# Shaping a minibinder for a Cupriavidus repeat protein

The target is a tetratricopeptide repeat protein from Cupriavidus, or possibly one domain of it. The site is mostly helical, with nonpolar side chains flanked by charged and polar ones.

Target sequence: MVLALAYGGAAAQNVNESAGSIFTAANTAVKQGDYNTAYRQYLRLAINGHPEAQFNLALMYQRGVGVNLDPAEAGYWYEKAAAKGIVDAMLNFGTLYDVGGGLGPNLDTAAQWYTKAANAGSAQAMCNLGLLYTRNNNLQQAKYWYDQAAQAGYAPPASFLQALQQLQNQSPSN

Starting binder, 72 residues: DLEDLKEAIENFDVDSEDSIEELDEILEKLFKLLDENDDDNDDPKAKTIFKLIKKAAKLKEKKKKKEKKKKK

Backbone model:
């Protein structure tokens, strides 16, 4: 048993930290405010295909934390993390194509990525779809997605309910 | 040095026999140079190293995709 474990230290990985140790060090660096270290370590892991590091690296680019804000670079890494099943990467990639996201607006692309995240269980993505359709005057689709979010335990925002009521009150032919 | 690594990246040919292991070696050297630099990621040398790391990583991914297609 101990001889089998000698593989981990002696033969193949003696000169490199494990991906798990590097990821823990990067997360600790974030907690300490050492964003330079966090960026370097997440970049190293992301290049080697680590999905959670790809997501965190994308988030750093999206928010300009530890690096200059760069929505294109954020999108590149979100797409890779999303392809590996990171649901929040699907959600955040969609936000880049939404209004103010830096790669858009492209509302069809934003809605496609939000729908992927919503189908994977993201109630926030359902809310984002509701908001997207509210802004685009598609109140039936907005209501549908807010109803889906409510079933997942999220109440629709009061501002949406007020907007929906105001539009209904301004349609006197009803 | 950094200029030699930059030249190696610029001359890397995805369609040739150049290997992924060469890109991995270049990336390791770039991260080592980055670790030797001050912890200032905004330093111009650090920024140059980051650009080269990103370029080499994209070439590596492109090469991986081409090798996958050849296996099929």
């Amino acid at each position: 048993m101990v001889l089998a474990l000698a593989y981990g230290g002696a033969a193949a990985q003696n000169v490199n930290e494990s991906a798990g140790s590097i990821f823990t060090a990067a997360n600790t660096a974030v907690k300490q405010g050492d964003y330079n270290t966090a960026y370097r370590q997440y970049l190293r892991l992301a290049i080697n295909g680590h999905p959670e590091a790809q997501f965190n690296l994308a988030l750093m680019y999206q928010r300009g934390v530890g690096v200059n804000l760069d929505p294109a670079e954020a999108g590149y890494w979100y797409e890779k993390a999303a392809a590996k099943g990171i649901v929040d990467a699907m959600l955040n990639f969609g936000t880049l194509y939404d209004v103010g996201g830096g790669l858009g607006p492209n509302l069809d692309t934003a809605a496609q990525w939000y729908t992927k995240a919503a189908n994977a269980g993201s109630a926030q993505a359902m809310c984002n779809l509701g908001l997207l359709y509210t802004r685009n005057n598609n109140l039936q689709q907005a209501k549908y997605w807010y109803d889906q979010a409510a079933q997942a335990g999220y109440a629709p925002p009061a501002s949406f309910l007020q907007a929906l009521q105001q539009l209904q009150n301004q349609s006197p032919s009803n | 040095d950094l200029e030699d690594l930059k030249e190696a990246i610029e001359n890397f040919d995805v369609d040739s026999e150049d290997s992924i292991e060469e890109l991995d070696e270049i990336l390791e050297k770039l991260f080592k140079l980055l670790d030797e630099n001050d912890d200032d990621n905004d330093d111009p040398k650090a920024k140059t190293i980051f650009k080269l790391i990103k370029k080499a990583a994209k070439l590596k991914e492109k090469k991986k995709k081409k090798e996958k297609k050849k296996k099929k």

The binder initially rests its second and third helices, and the loop between them, against a surface that includes the target's Arg40, Leu43, Arg44 and Ile47. All structures and binding outcomes here are computed predictions, not observations. Each design alters the binder and is compared with the incumbent, the best so far.

## Design 1: D39A/K60R

Q: What do a loop alanine and a third-helix arginine do?

A: D39A/K60R is predicted to boost binding and becomes the incumbent. Both old residues only graze the target. Now Ala39 makes a backbone hydrogen bond to target Arg40, as does binder Asn37, while Arg60 hydrogen-bonds to target Asn48 and the backbone of Ile47. Either change could be responsible.

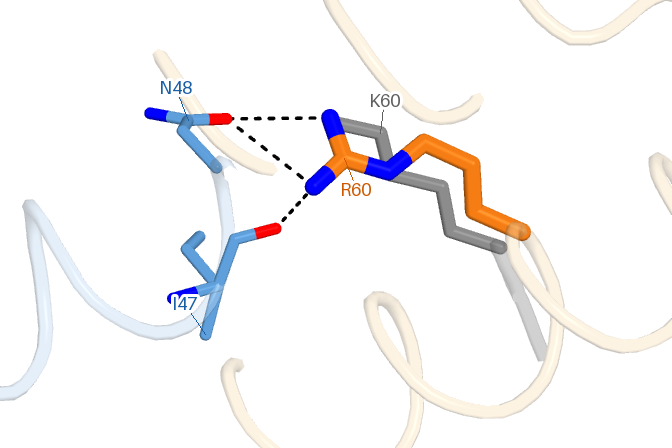
K60R beside target Ile47 and Asn48, with the old side chain gray, the new one orange and target residues blue. Each close-up shows one of several predicted models, with close polar atoms joined by dashes; the text counts only contacts that most of the models share.

## Design 2: D35N/I53Q

Q: How does an amide on each contacting helix fare?

A: D35N/I53Q is predicted to diminish binding sharply. Neutral Asn35 loses aspartate's salt bridge to target Arg44. Gln53 keeps isoleucine's contact with target Ile47 but leaves Leu43, and its polar tip probably suits this greasy patch poorly.

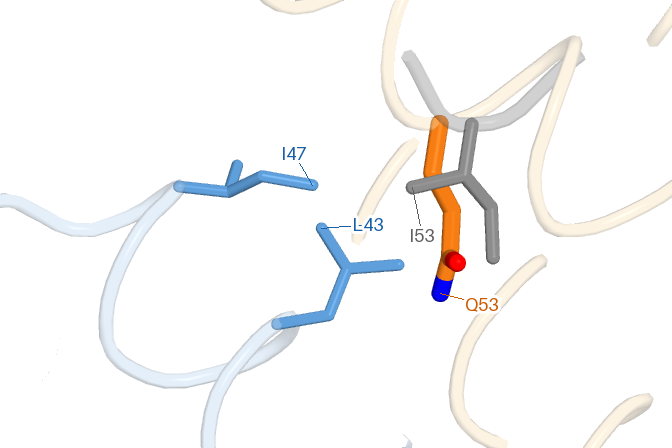
I53Q with target Leu43 and Ile47.

## Design 3: L27R/E61N

Q: What if the second helix gains a charge and the third loses one?

A: With L27R/E61N, the modelled interaction gets much weaker and the binder docks differently. Leu27 lay against target Ile47, while Glu61 bonded to target Tyr76 and Lys80. Their replacements find other partners, Arg27 pairing with target Glu73 and Asn61 touching Asp70, which apparently cannot compensate.

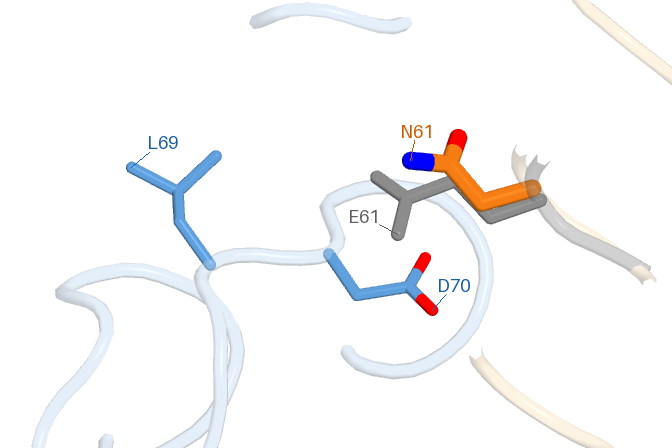
E61N near target Leu69 and Asp70, with the old binder overlaid on the new pose.

## Design 4: D15N/F50L

Q: Does position 50, on the third helix, need a ring?

A: D15N/F50L is predicted to be neutral, so the incumbent stays. Leu50 keeps phenylalanine's contact with target Tyr39 but not Arg40, and loop position 15 has no lasting contact either way. The ring seems dispensable.

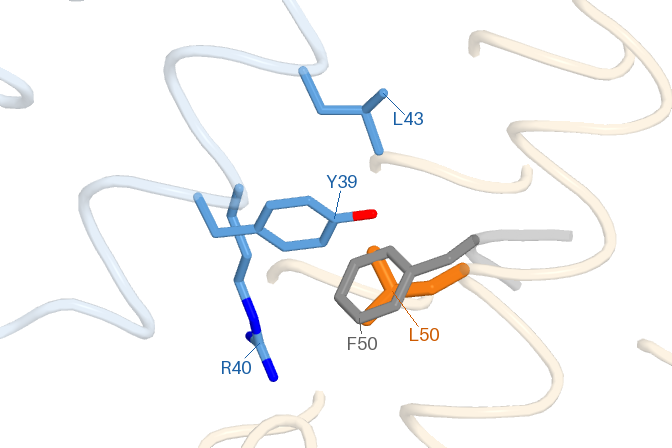
F50L with target Tyr39, Arg40 and Leu43.

## Design 5: L34M/A46I

Q: What about different nonpolar residues near target Arg40?

A: L34M/A46I is predicted to be deleterious. Met34 still lies against Arg40 but loses leucine's backbone hydrogen bond, and Ile46 gives up alanine's faint contact. The pose shifts, separating binder Phe31 and Asp35 from target Arg44.

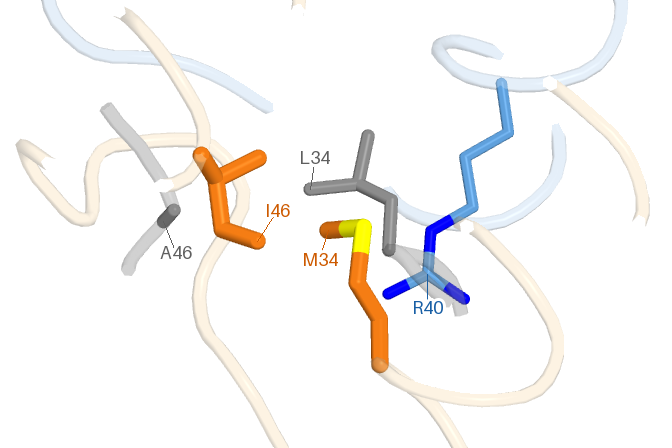
L34M/A46I near target Arg40, with the old binder overlaid on the new pose.

## Design 6: A57G/K58R

Q: What comes of changing these third-helix neighbors?

A: The modelled interaction gets stronger with A57G/K58R, the new incumbent. Gly57 retains little of alanine's contact with target Ile47. Arg58, like the lysine, pairs with target Glu73 and leans on Tyr76. Its flat guanidinium may suit an acid and a ring better, but the contacts alone don't explain the gain.

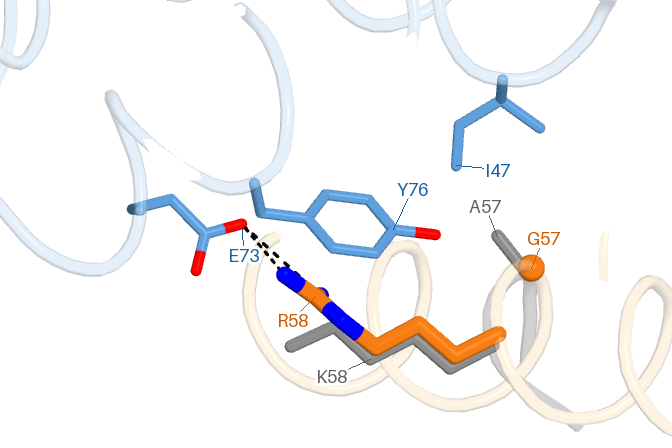
A57G/K58R with target Ile47, Glu73 and Tyr76.

## Design 7: D24S/F50I

Q: How does isoleucine at 50 fare alongside a second-helix serine?

A: D24S/F50I is predicted to be beneficial and is carried forward. Where Phe50 touched target Tyr39 and Arg40, Ile50 touches Tyr39 and Leu43, plausibly a better nonpolar match. Binder Asp40 also settles against target Asn36. Position 24 makes no lasting contact, though an indirect contribution remains possible.

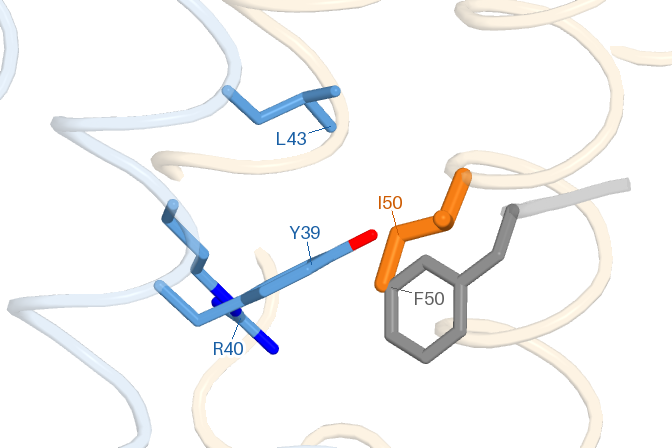
F50I with target Tyr39, Arg40 and Leu43.

## Design 8: F31N/R60N

Q: Can asparagine replace two large side chains?

A: F31N/R60N is predicted to be strongly deleterious. On the second helix, Phe31 covered target Leu43 and Arg44, whereas Asn31 reaches only Arg44. Asn60, probably too short, loses arginine's hydrogen bonds to target Ile47 and Asn48.

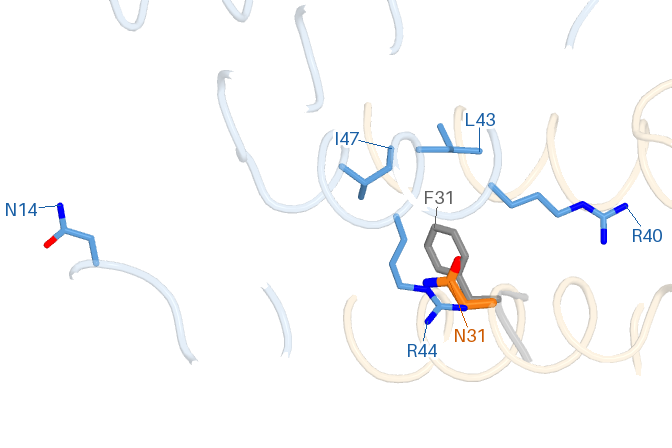
F31N with target Asn14, Arg40, Leu43, Arg44 and Ile47.

## Design 9: F31M/K32Y

Q: What about methionine at 31, with tyrosine next door?

A: F31M/K32Y is predicted to diminish binding. Met31 keeps the ring's contacts and adds target Ile47, while position 32 stays clear of the target. The contacts don't account for the loss, though a rigid ring may fit better than a flexible chain.

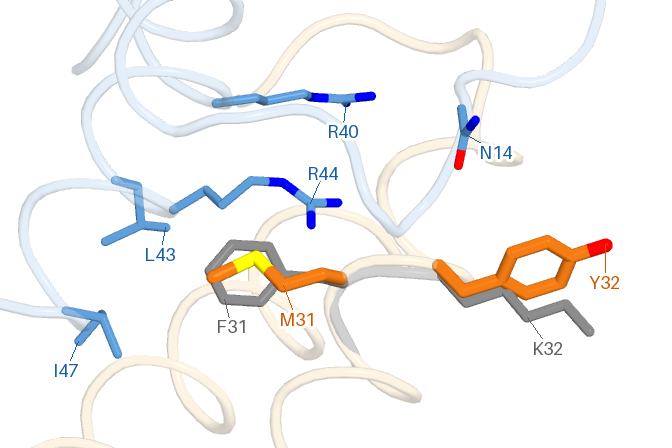
F31M/K32Y with target Asn14, Arg40, Leu43, Arg44 and Ile47.

## Design 10: F31M/I53F

Q: What if the phenylalanine moves from 31 to 53?

A: The modelled interaction gets weaker with F31M/I53F. Phe53 adds target Arg44 to isoleucine's contacts with Leu43 and Ile47, but Met31 loses Leu43. A ring on the third helix apparently cannot stand in for one on the second.

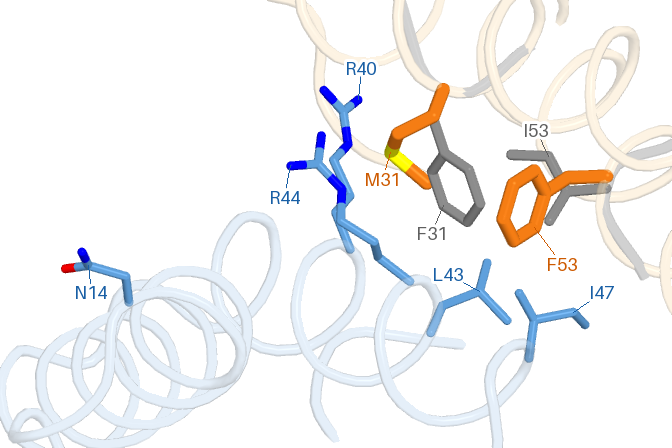
F31M/I53F with target Asn14, Arg40, Leu43, Arg44 and Ile47.

## Design 11: D35N/A39G

Q: How does Asn35 fare with a loop glycine?

A: D35N/A39G leaves predicted binding about the same, and is not kept. Gly39 preserves the backbone hydrogen bond to target Arg40. Position 35 loses its salt bridge to target Arg44, but binder Glu28 supplies one, perhaps compensating. This hints that I53Q drove much of design 2's loss.

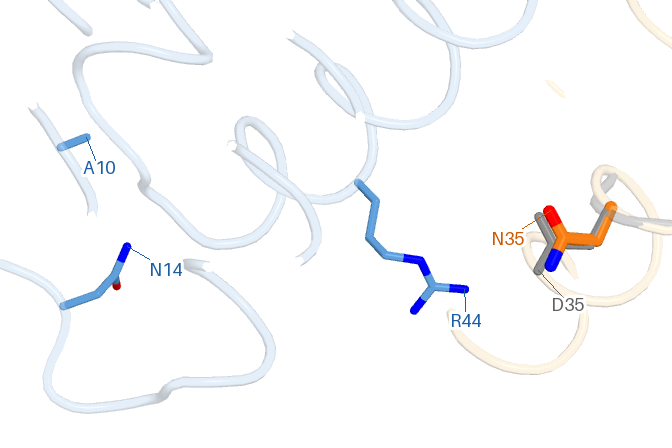
D35N with target Ala10, Asn14 and Arg44.

## Design 12: A46H/R60D

Q: What do histidine and aspartate do on the third helix?

A: A46H/R60D is predicted to diminish binding greatly. Asp60 loses arginine's hydrogen bonds. His46 presses on target Arg40, which alanine only brushed, and binder Leu34 and Asn37 lose their hydrogen bonds to it, possibly through crowding.

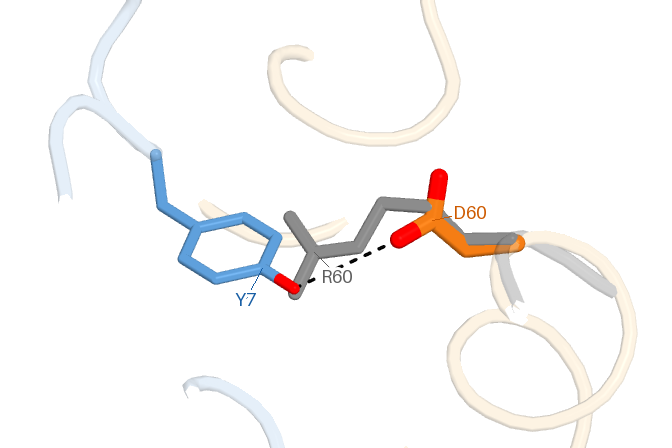
R60D and target Tyr7, with the old binder overlaid on the new pose.

## Design 13: L34A/I53E

Q: What if Leu34 shrinks and Ile53 turns acidic?

A: L34A/I53E is predicted to be deleterious. Ala34 loses leucine's packing and backbone bond with target Arg40. Glu53 forms a salt bridge to that arginine but abandons target Leu43 and Ile47, seemingly a poor trade.

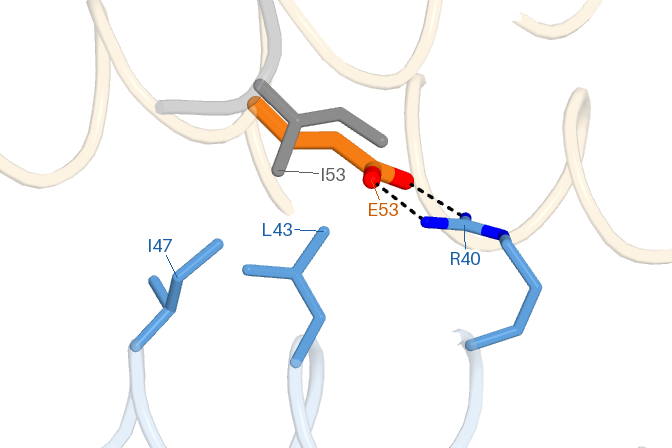
I53E with target Arg40, Leu43 and Ile47.

## Design 14: F31M/L34Q

Q: How do two flexible side chains fare on the second helix?

A: With F31M/L34Q, the modelled interaction gets far weaker. Both new residues hydrogen-bond to target Arg44, Met31 through its backbone. However, position 31 leaves target Leu43, and binder residues 34 and 37 lose their hydrogen bonds to target Arg40, which may matter more.

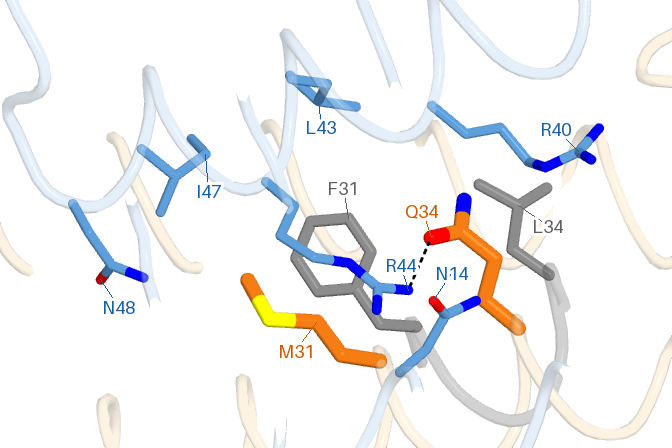
F31M/L34Q with target Asn14, Arg40, Leu43, Arg44, Ile47 and Asn48.

## Design 15: F31E/K47S

Q: Does an acid at 31 suit target Arg44, with serine at binder position 47?

A: F31E/K47S is predicted to diminish binding. Glu31 touches Arg44 without forming a salt bridge, and both it and binder Ile50 leave target Leu43. Ser47 loses only a glancing contact with target Asn68, making the missing ring the likelier cause.

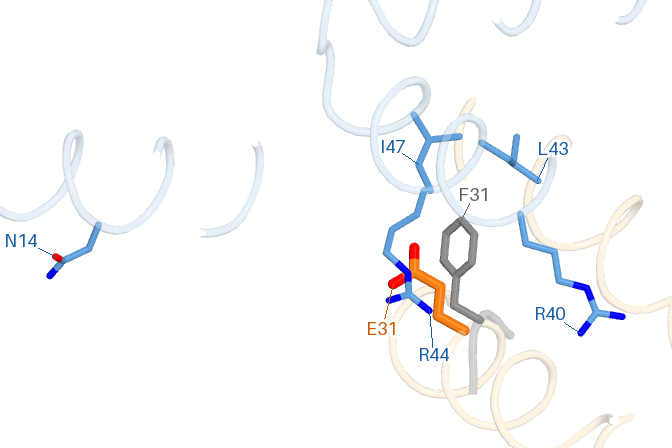
F31E with target Asn14, Arg40, Leu43, Arg44 and Ile47.

## Design 16: A46E/R58T

Q: What follows from glutamate at 46 and threonine at 58?

A: A46E/R58T is predicted to be highly deleterious. Thr58 loses the salt bridge to target Glu73 and hardly reaches Tyr76. Glu46 pairs with target Arg40, but the hydrogen bonds to that arginine from binder Leu34 and Asn37 disappear, as they did with His46.

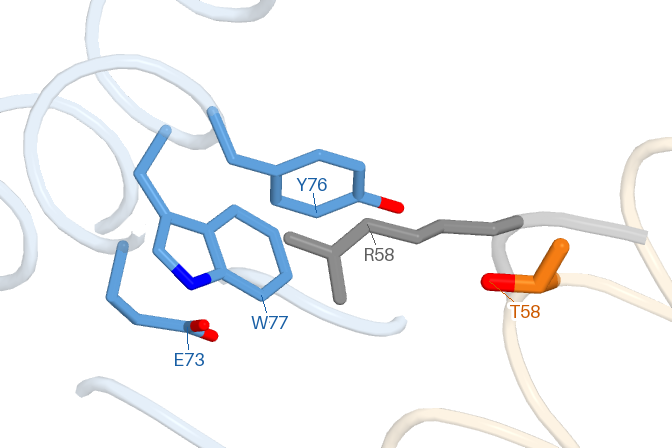
R58T with target Glu73, Tyr76 and Trp77.

## Design 17: F31V/D35I

Q: How do branched nonpolar residues fare facing target Arg44?

A: The modelled interaction gets weaker with F31V/D35I. Both touch Arg44, but Val31 falls short of target Leu43, and Ile35 cannot form aspartate's salt bridge.

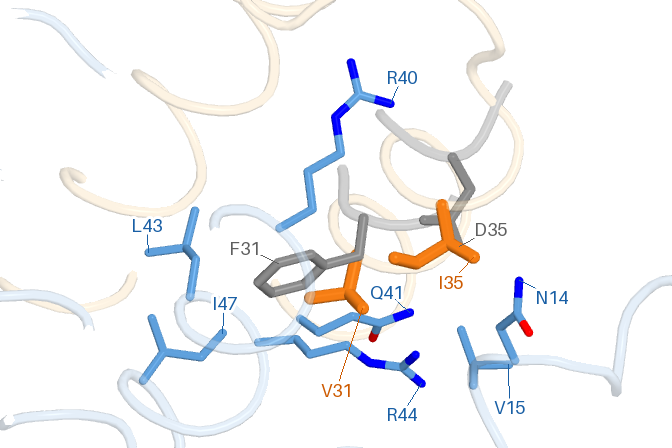
F31V/D35I with target Asn14, Val15, Arg40, Gln41, Leu43, Arg44 and Ile47.

## What this target wants

The best binder is design 7, carrying D24S/D39A/F50I/A57G/K58R/K60R. It is predicted to bind far better than the start, with a confidently modelled interface.

Final sequence: DLEDLKEAIENFDVDSEDSIEELSEILEKLFKLLDENDADNDDPKAKTIIKLIKKAGRLREKKKKKEKKKKK

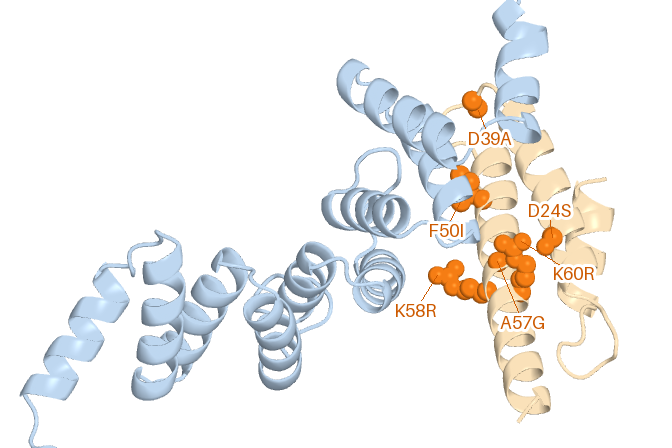
The whole final complex, with the target pale blue, the binder pale orange and side chains that differ from the start as orange spheres.

Since changes came in pairs, individual preferences are inferences. The predictions favor a nonpolar center, with binder Leu27, Phe31, Ile50 and Ile53 covering target Tyr39, Leu43 and Ile47. Around target Arg40 and Asn36, they favor Leu34, a small residue at binder position 46, and hydrogen bonds from the binder's loop, including Asn37, Asn41 and the backbone at 39.

At the edges, they favor long basic side chains: binder Arg60 for target Asn48 and the Ile47 backbone, and binder Arg58 and Lys54 for target Glu73. Target Lys80 is matched by binder Glu61, and target Arg44 by an acid, either Asp35 or possibly Glu28.

They disfavor replacing Phe31 or Leu34, making the center polar, enlarging Ala46, shortening the arginines at 58 and 60, and gaining a salt bridge at the expense of existing packing or hydrogen bonds.